User: How does an antibody grip a site where greasy side chains lie among acidic groups and loop backbone that needs hydrogen-bond partners? The target is a DUF4258 domain-containing protein from Micrococcales.

Target sequence: MPIEWTTSAGKHKVPREDVLYAIANATGSEELQGHPGETTTVYVGHPHGQTDRYIEVIVAVRPPATLTIFHAMPLTDLYRHLI

Starting Fv: VH: QVQLQESGPGLVKPSETLSLTCTVSGGSISTGGYLWGWIRQPPGKGLEWIGSIYYSGYPYYNPSLKSRVTISVDTSKNQFSLKMNSMTAADTAVYYCARLQVVFGNYGGGQSSVYFDYWGQGTLVTVSS VL: QSALTQPPSVSGAPGQRVAISCTGSSANIGAGYAVHWYQQLPRTAPKLLIYGNDIRASGVPDRFSGSQSGTSASLVITGLQPEDEADYFCQSNEGGGTITVFGTGTKVTVL

Model: It has to combine nonpolar packing with well-placed polar groups. All structures and binding outcomes here are predicted, not measured. Numbering is sequential along each chain; binder residues carry VH or VL, and the rest are the target's.

Initially, CDR-H3 lays VH Val102 against Leu32 and Tyr79, and VH Phe104 against Ile58, Phe70 and His71. CDR-H2 and CDR-L3 meet the loop around Leu78.

User: How does binding shift with VH Ser56 to Lys?

Model: It probably strengthens. This CDR-H2 serine only grazes His81, and lysine finds no lasting partner, so the contacts don't explain the gain. The change is carried forward.

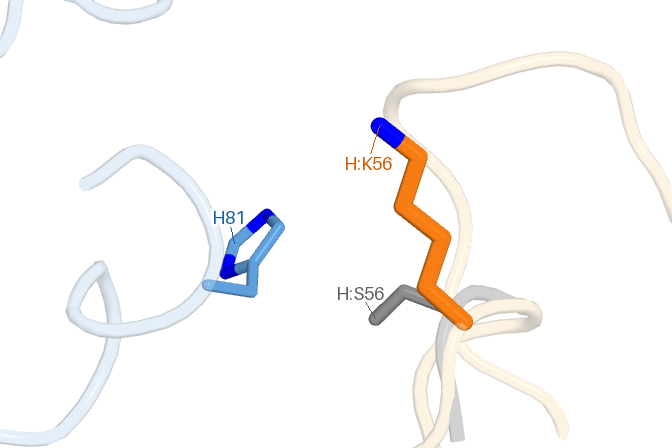
VH Ser56 to Lys near His81, with the old side chain gray, the new one orange and target residues blue. Throughout, dashed lines are the polar contacts of just the one model drawn; a bond that most other predictions lack is treated as absent in the text.

User: Is VL Gly97 to Gln deleterious to binding?

Model: Yes, severely so in the prediction. The CDR-L3 glycine brushes Leu78, while the glutamine candidate cannot be placed reliably on the target. The loop may need glycine's small size or backbone freedom, and glycine stays.

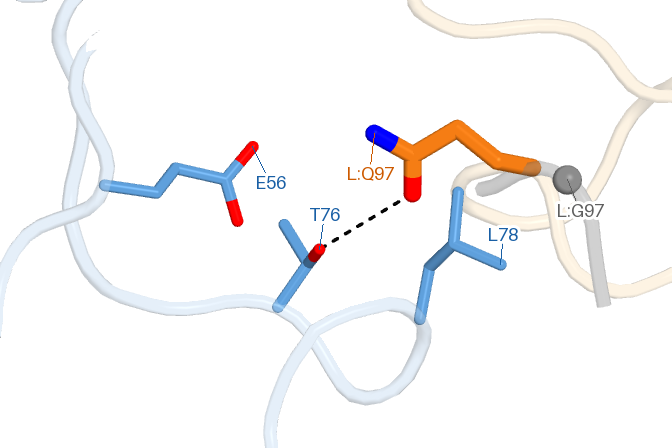
VL Gly97 to Gln, with Glu56, Thr76 and Leu78.

User: Pick the word for binding with VH Tyr60 to Trp: stronger or weaker?

Model: Weaker, as modelled, so tyrosine stays. From CDR-H2 it rests on Asp77 and Leu78 and hydrogen-bonds to their backbone. Tryptophan hardly reaches either, and VH Tyr54 loses its bond to the Leu78 backbone, although VH Gln101 gains one to Gln33. The larger ring may fit poorly and unsettle its neighbours.

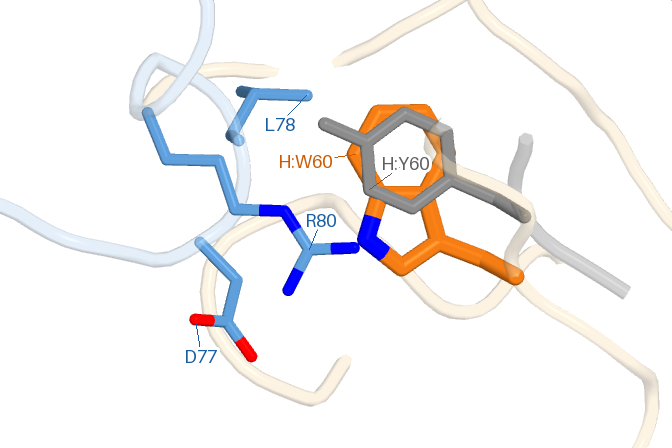
VH Tyr60 to Trp, with Asp77, Leu78 and Arg80.

User: Is VH Pro59 to Arg worth keeping?

Model: No, predicted binding declines. Either residue only skims Arg80, but with arginine both VH Tyr54 and VH Tyr60 lose their hydrogen bonds to the Leu78 backbone. Proline's rigidity plausibly holds CDR-H2 in shape.

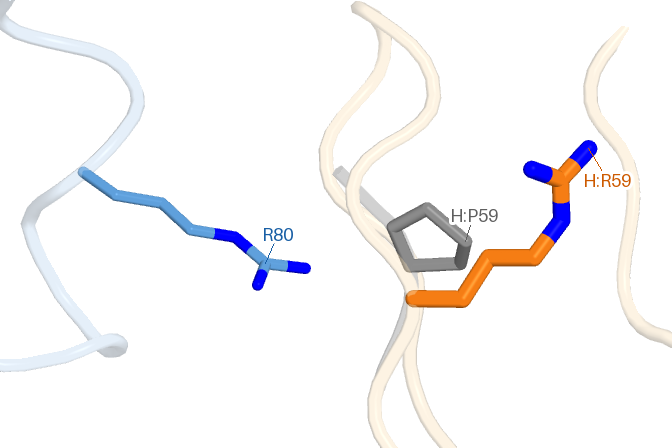
VH Pro59 to Arg beside Arg80.

User: Classify binding after VH Phe104 to Tyr as increased, decreased or unchanged.

Model: Essentially unchanged in the prediction, so phenylalanine remains. Both rings sit against Ile58, Phe70 and His71, and tyrosine adds a hydrogen bond to His71. That bond may only repay the cost of taking a hydroxyl out of water.

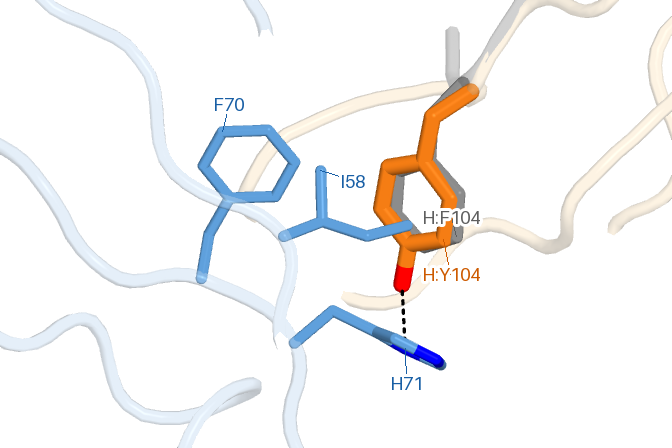
VH Phe104 to Tyr, with Ile58, Phe70 and His71.

User: Does the VH Val102 to Ile candidate bind less or more avidly than the best design so far?

Model: Less avidly, by prediction, so valine stays. Isoleucine preserves the contacts with Leu32 and Tyr79 and the backbone pairing with Gln33. However, VH Tyr54 trades its bond to the Leu78 backbone for one to Glu30, and VH Tyr107 leaves Glu38. The extra carbon may nudge the binder out of position.

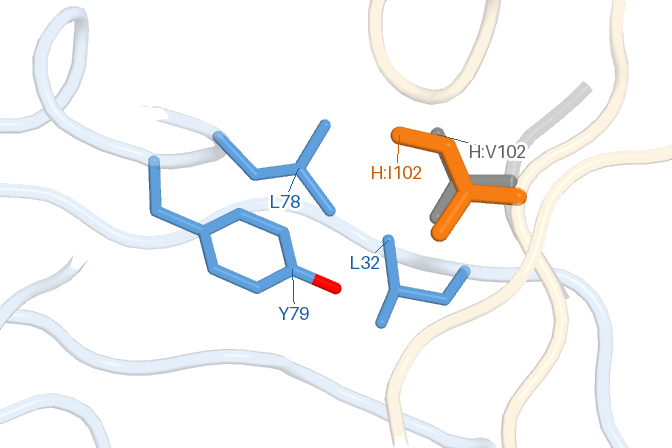
VH Val102 to Ile, with Leu32, Leu78 and Tyr79.

User: How does binding shift with VH Tyr54 to Arg together with VL Gly96 to Tyr?

Model: It is predicted to strengthen, and both changes are kept. Arginine retains the Leu78 backbone bond and the His81 contact, adding a salt bridge to Glu30 and a hydrogen bond to His81. In CDR-L3, a glycine that merely grazes Leu78 becomes a ring lying against Met73 and Thr76. Charge pairing and added packing could each help, but neither change is tested alone.

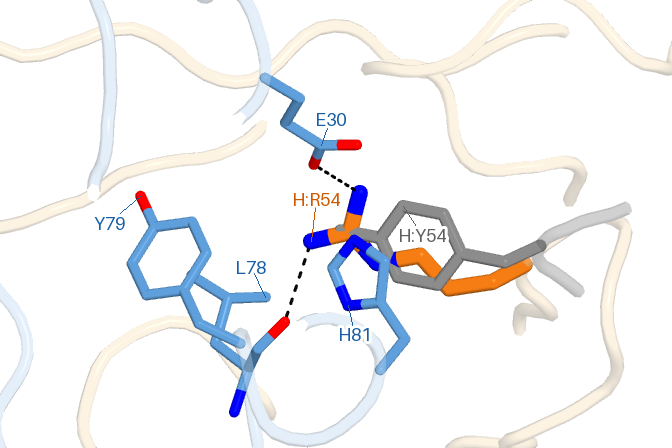
VH Tyr54 to Arg, with Glu30, Leu78, Tyr79 and His81.

User: Is VH Val103 to Phe deleterious to binding?

Model: No, it is computed to be advantageous and is carried forward. This CDR-H3 valine contacts only Gln33, whereas phenylalanine spans Gln33 and Gly34, and VL Ile55 gains contact with Pro36. A flat ring probably suits the backbone that glycine leaves exposed.

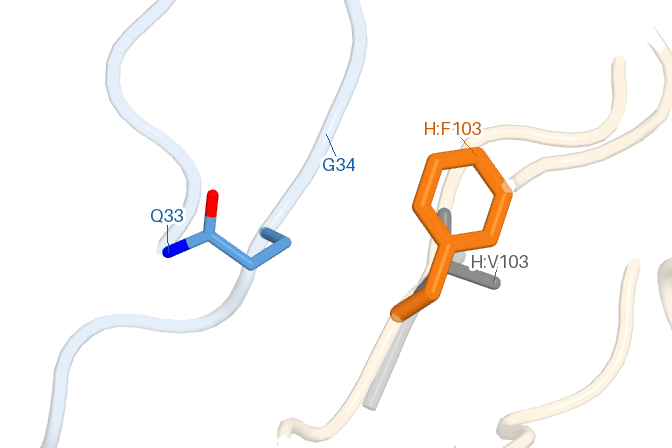
VH Val103 to Phe, with Gln33 and Gly34.

User: Stronger or weaker with VH Gly105 to Thr?

Model: Neither; predicted binding is about equal, and glycine remains. Its backbone hydrogen-bonds to His35, while threonine has no persistent contact, and the bond from VH Gln101 to Gln33 also goes. These bonds apparently contribute little on balance.

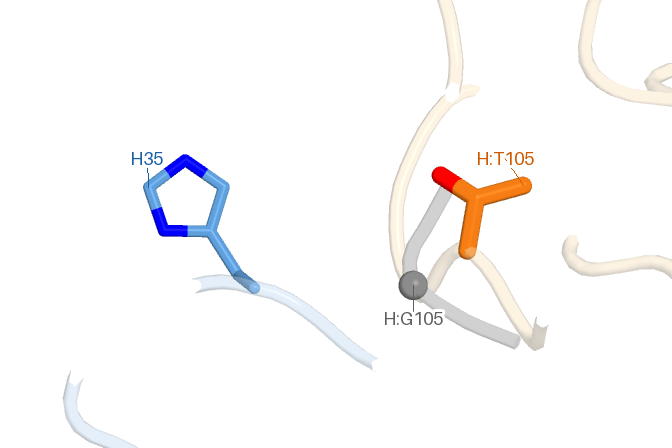
VH Gly105 to Thr near His35.

User: Is VH Val114 to Phe worth adopting?

Model: No, modelled binding declines. This CDR-H3 valine scarcely meets Leu78. Phenylalanine presses against it, but VH Val102 loses contact with Tyr79, so the added bulk may displace a more useful interaction.

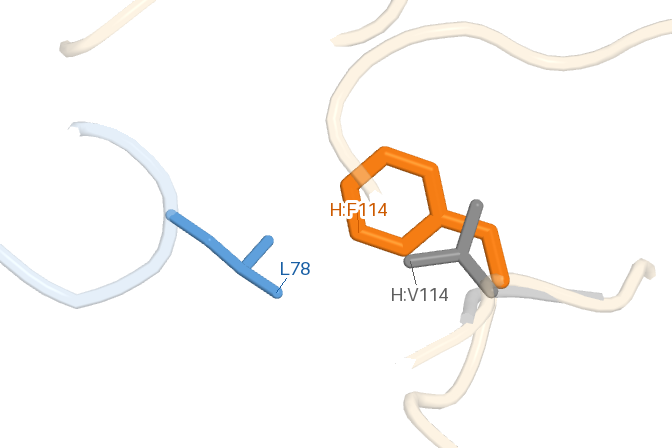
VH Val114 to Phe beside Leu78.

User: On the best design so far, is binding increased, decreased or unchanged by VH Phe104 to Tyr?

Model: Again about unchanged in the prediction, and phenylalanine stays. Both residues pair with the Gln33 backbone and contact Ile58, Phe70 and His71, this time without a hydrogen bond to His71. The ring seems to be what counts.

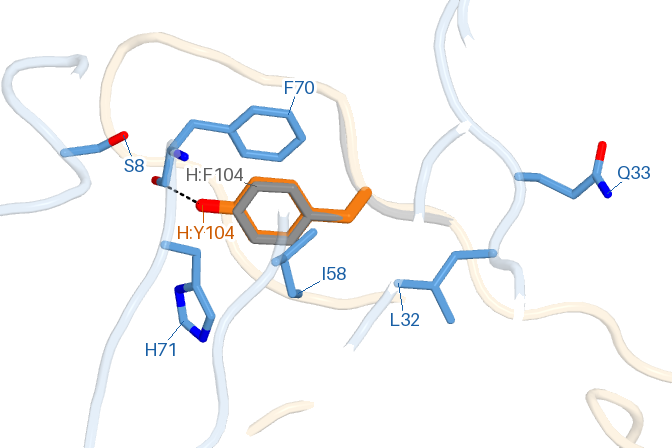
VH Phe104 to Tyr, with Ser8, Leu32, Gln33, Ile58, Phe70 and His71.

User: Does the VL Gly97 to Asn candidate bind less or more avidly?

Model: Less avidly, as computed, so it is dropped. Asparagine makes fuller contact with Leu78 than glycine does, and the VH Tyr107 backbone gains a bond to Ser8, but VL Thr98 loses its hold on Leu78. Together with the glutamine result, this suggests that the loop accommodates a side chain poorly here.

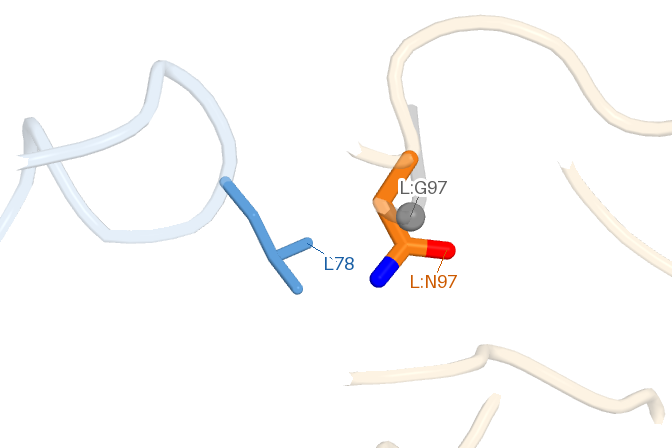
VL Gly97 to Asn beside Leu78.

User: How does binding shift with VH Phe103 to Ile?

Model: It is expected to weaken, so phenylalanine stays. Isoleucine touches Gln33 but gives up Gly34, and VH Phe104 loses its backbone pairing with Gln33. Like valine, this branched side chain seems unable to cover the target loop as a ring does.

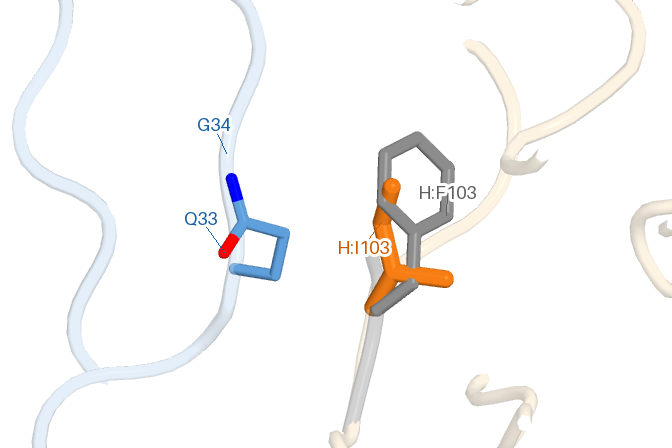
VH Phe103 to Ile, with Gln33 and Gly34.

User: Is combining VH Val102 to Leu with VH Phe104 to Trp deleterious?

Model: Yes, predicted binding falls sharply, and neither is kept. Both positions retain their contacts, and leucine adds Leu78. VH Tyr107 gains contacts with Thr6, Ser8 and Ala60, while VH Gln101 loses its bond to Gln33 and VL Ile55 leaves Pro36. The larger pair may reposition CDR-H3, though the blame cannot be assigned to either change.

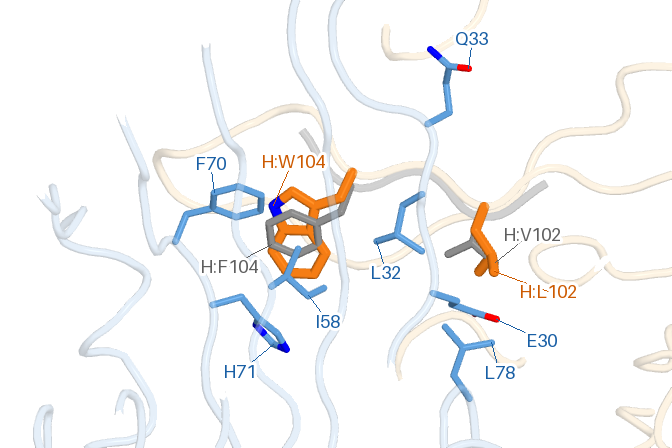
VH Val102 to Leu and VH Phe104 to Trp, with Glu30, Leu32, Gln33, Ile58, Phe70, His71 and Leu78.

User: Stronger or weaker with VH Tyr60 to Leu?

Model: Neither; modelled binding is about equal, so tyrosine remains. Leucine still touches Asp77 but gives up the Leu78 contact and both bonds to the target backbone. New hydrogen bonds from VH Lys56 to the His81 backbone and from VH Tyr107 to His35 may compensate. Tryptophan's problem therefore looks more like bulk than the missing hydroxyl.

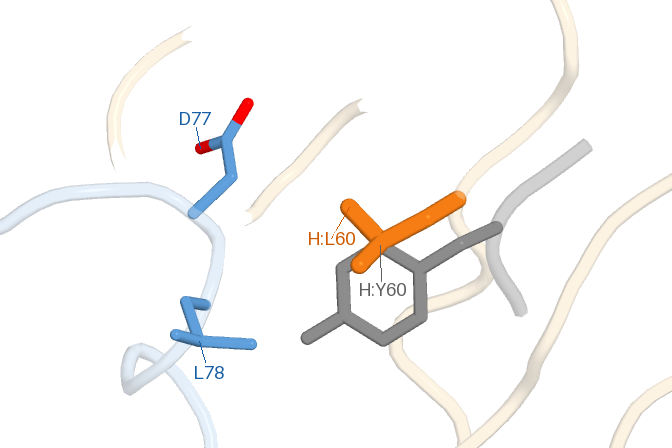
VH Tyr60 to Leu, with Asp77 and Leu78.

User: Is VH Gly32 to Thr worth keeping?

Model: Not especially; predicted binding barely changes, and glycine stays. Either residue at this CDR-H1 position only skirts Glu30, so threonine seems to find nothing new to hold.

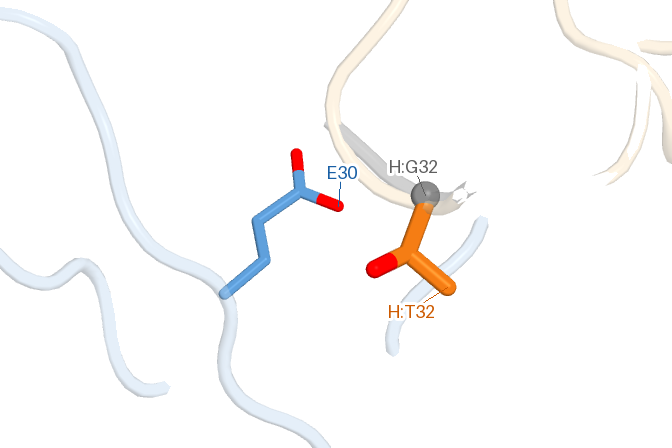
VH Gly32 to Thr near Glu30.

User: Which design is best overall?

Model: The one combining VH Tyr54 to Arg, VH Ser56 to Lys, VH Val103 to Phe and VL Gly96 to Tyr. It is predicted to bind far better than the start, with a confidently modelled interface.

Final Fv: VH: QVQLQESGPGLVKPSETLSLTCTVSGGSISTGGYLWGWIRQPPGKGLEWIGSIRYKGYPYYNPSLKSRVTISVDTSKNQFSLKMNSMTAADTAVYYCARLQVFFGNYGGGQSSVYFDYWGQGTLVTVSS VL: QSALTQPPSVSGAPGQRVAISCTGSSANIGAGYAVHWYQQLPRTAPKLLIYGNDIRASGVPDRFSGSQSGTSASLVITGLQPEDEADYFCQSNEGYGTITVFGTGTKVTVL

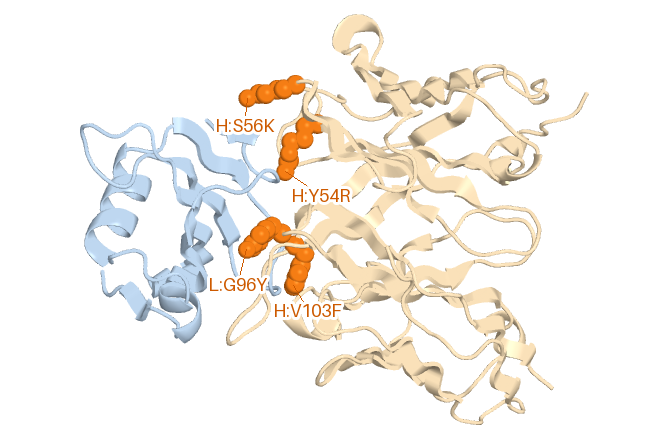
The final complex, with the target pale blue, the binder pale orange and side chains that differ from the start as orange spheres.

User: What does this target want from a binder?

Model: The predictions favor a CDR-H3 that pairs with the Gln33 backbone, with compact VH Val102 against Leu32 and Tyr79, aromatic VH Phe103 over Gln33 and Gly34, and phenylalanine or tyrosine at VH 104 against Ile58, Phe70 and His71. They also favor, as a pair, positively charged VH Arg54 reaching Glu30, Leu78 and His81, and aromatic VL Tyr96 on Met73 and Thr76. VH Lys56 helps for unclear reasons, and VH 60 accepts tyrosine or leucine.

They disfavor replacing VH Pro59 or VL Gly97, which probably shape their loops, and adding bulk at VH 60, VH 102 or VH 114. Around Leu78 especially, a new contact can come at the expense of an existing one.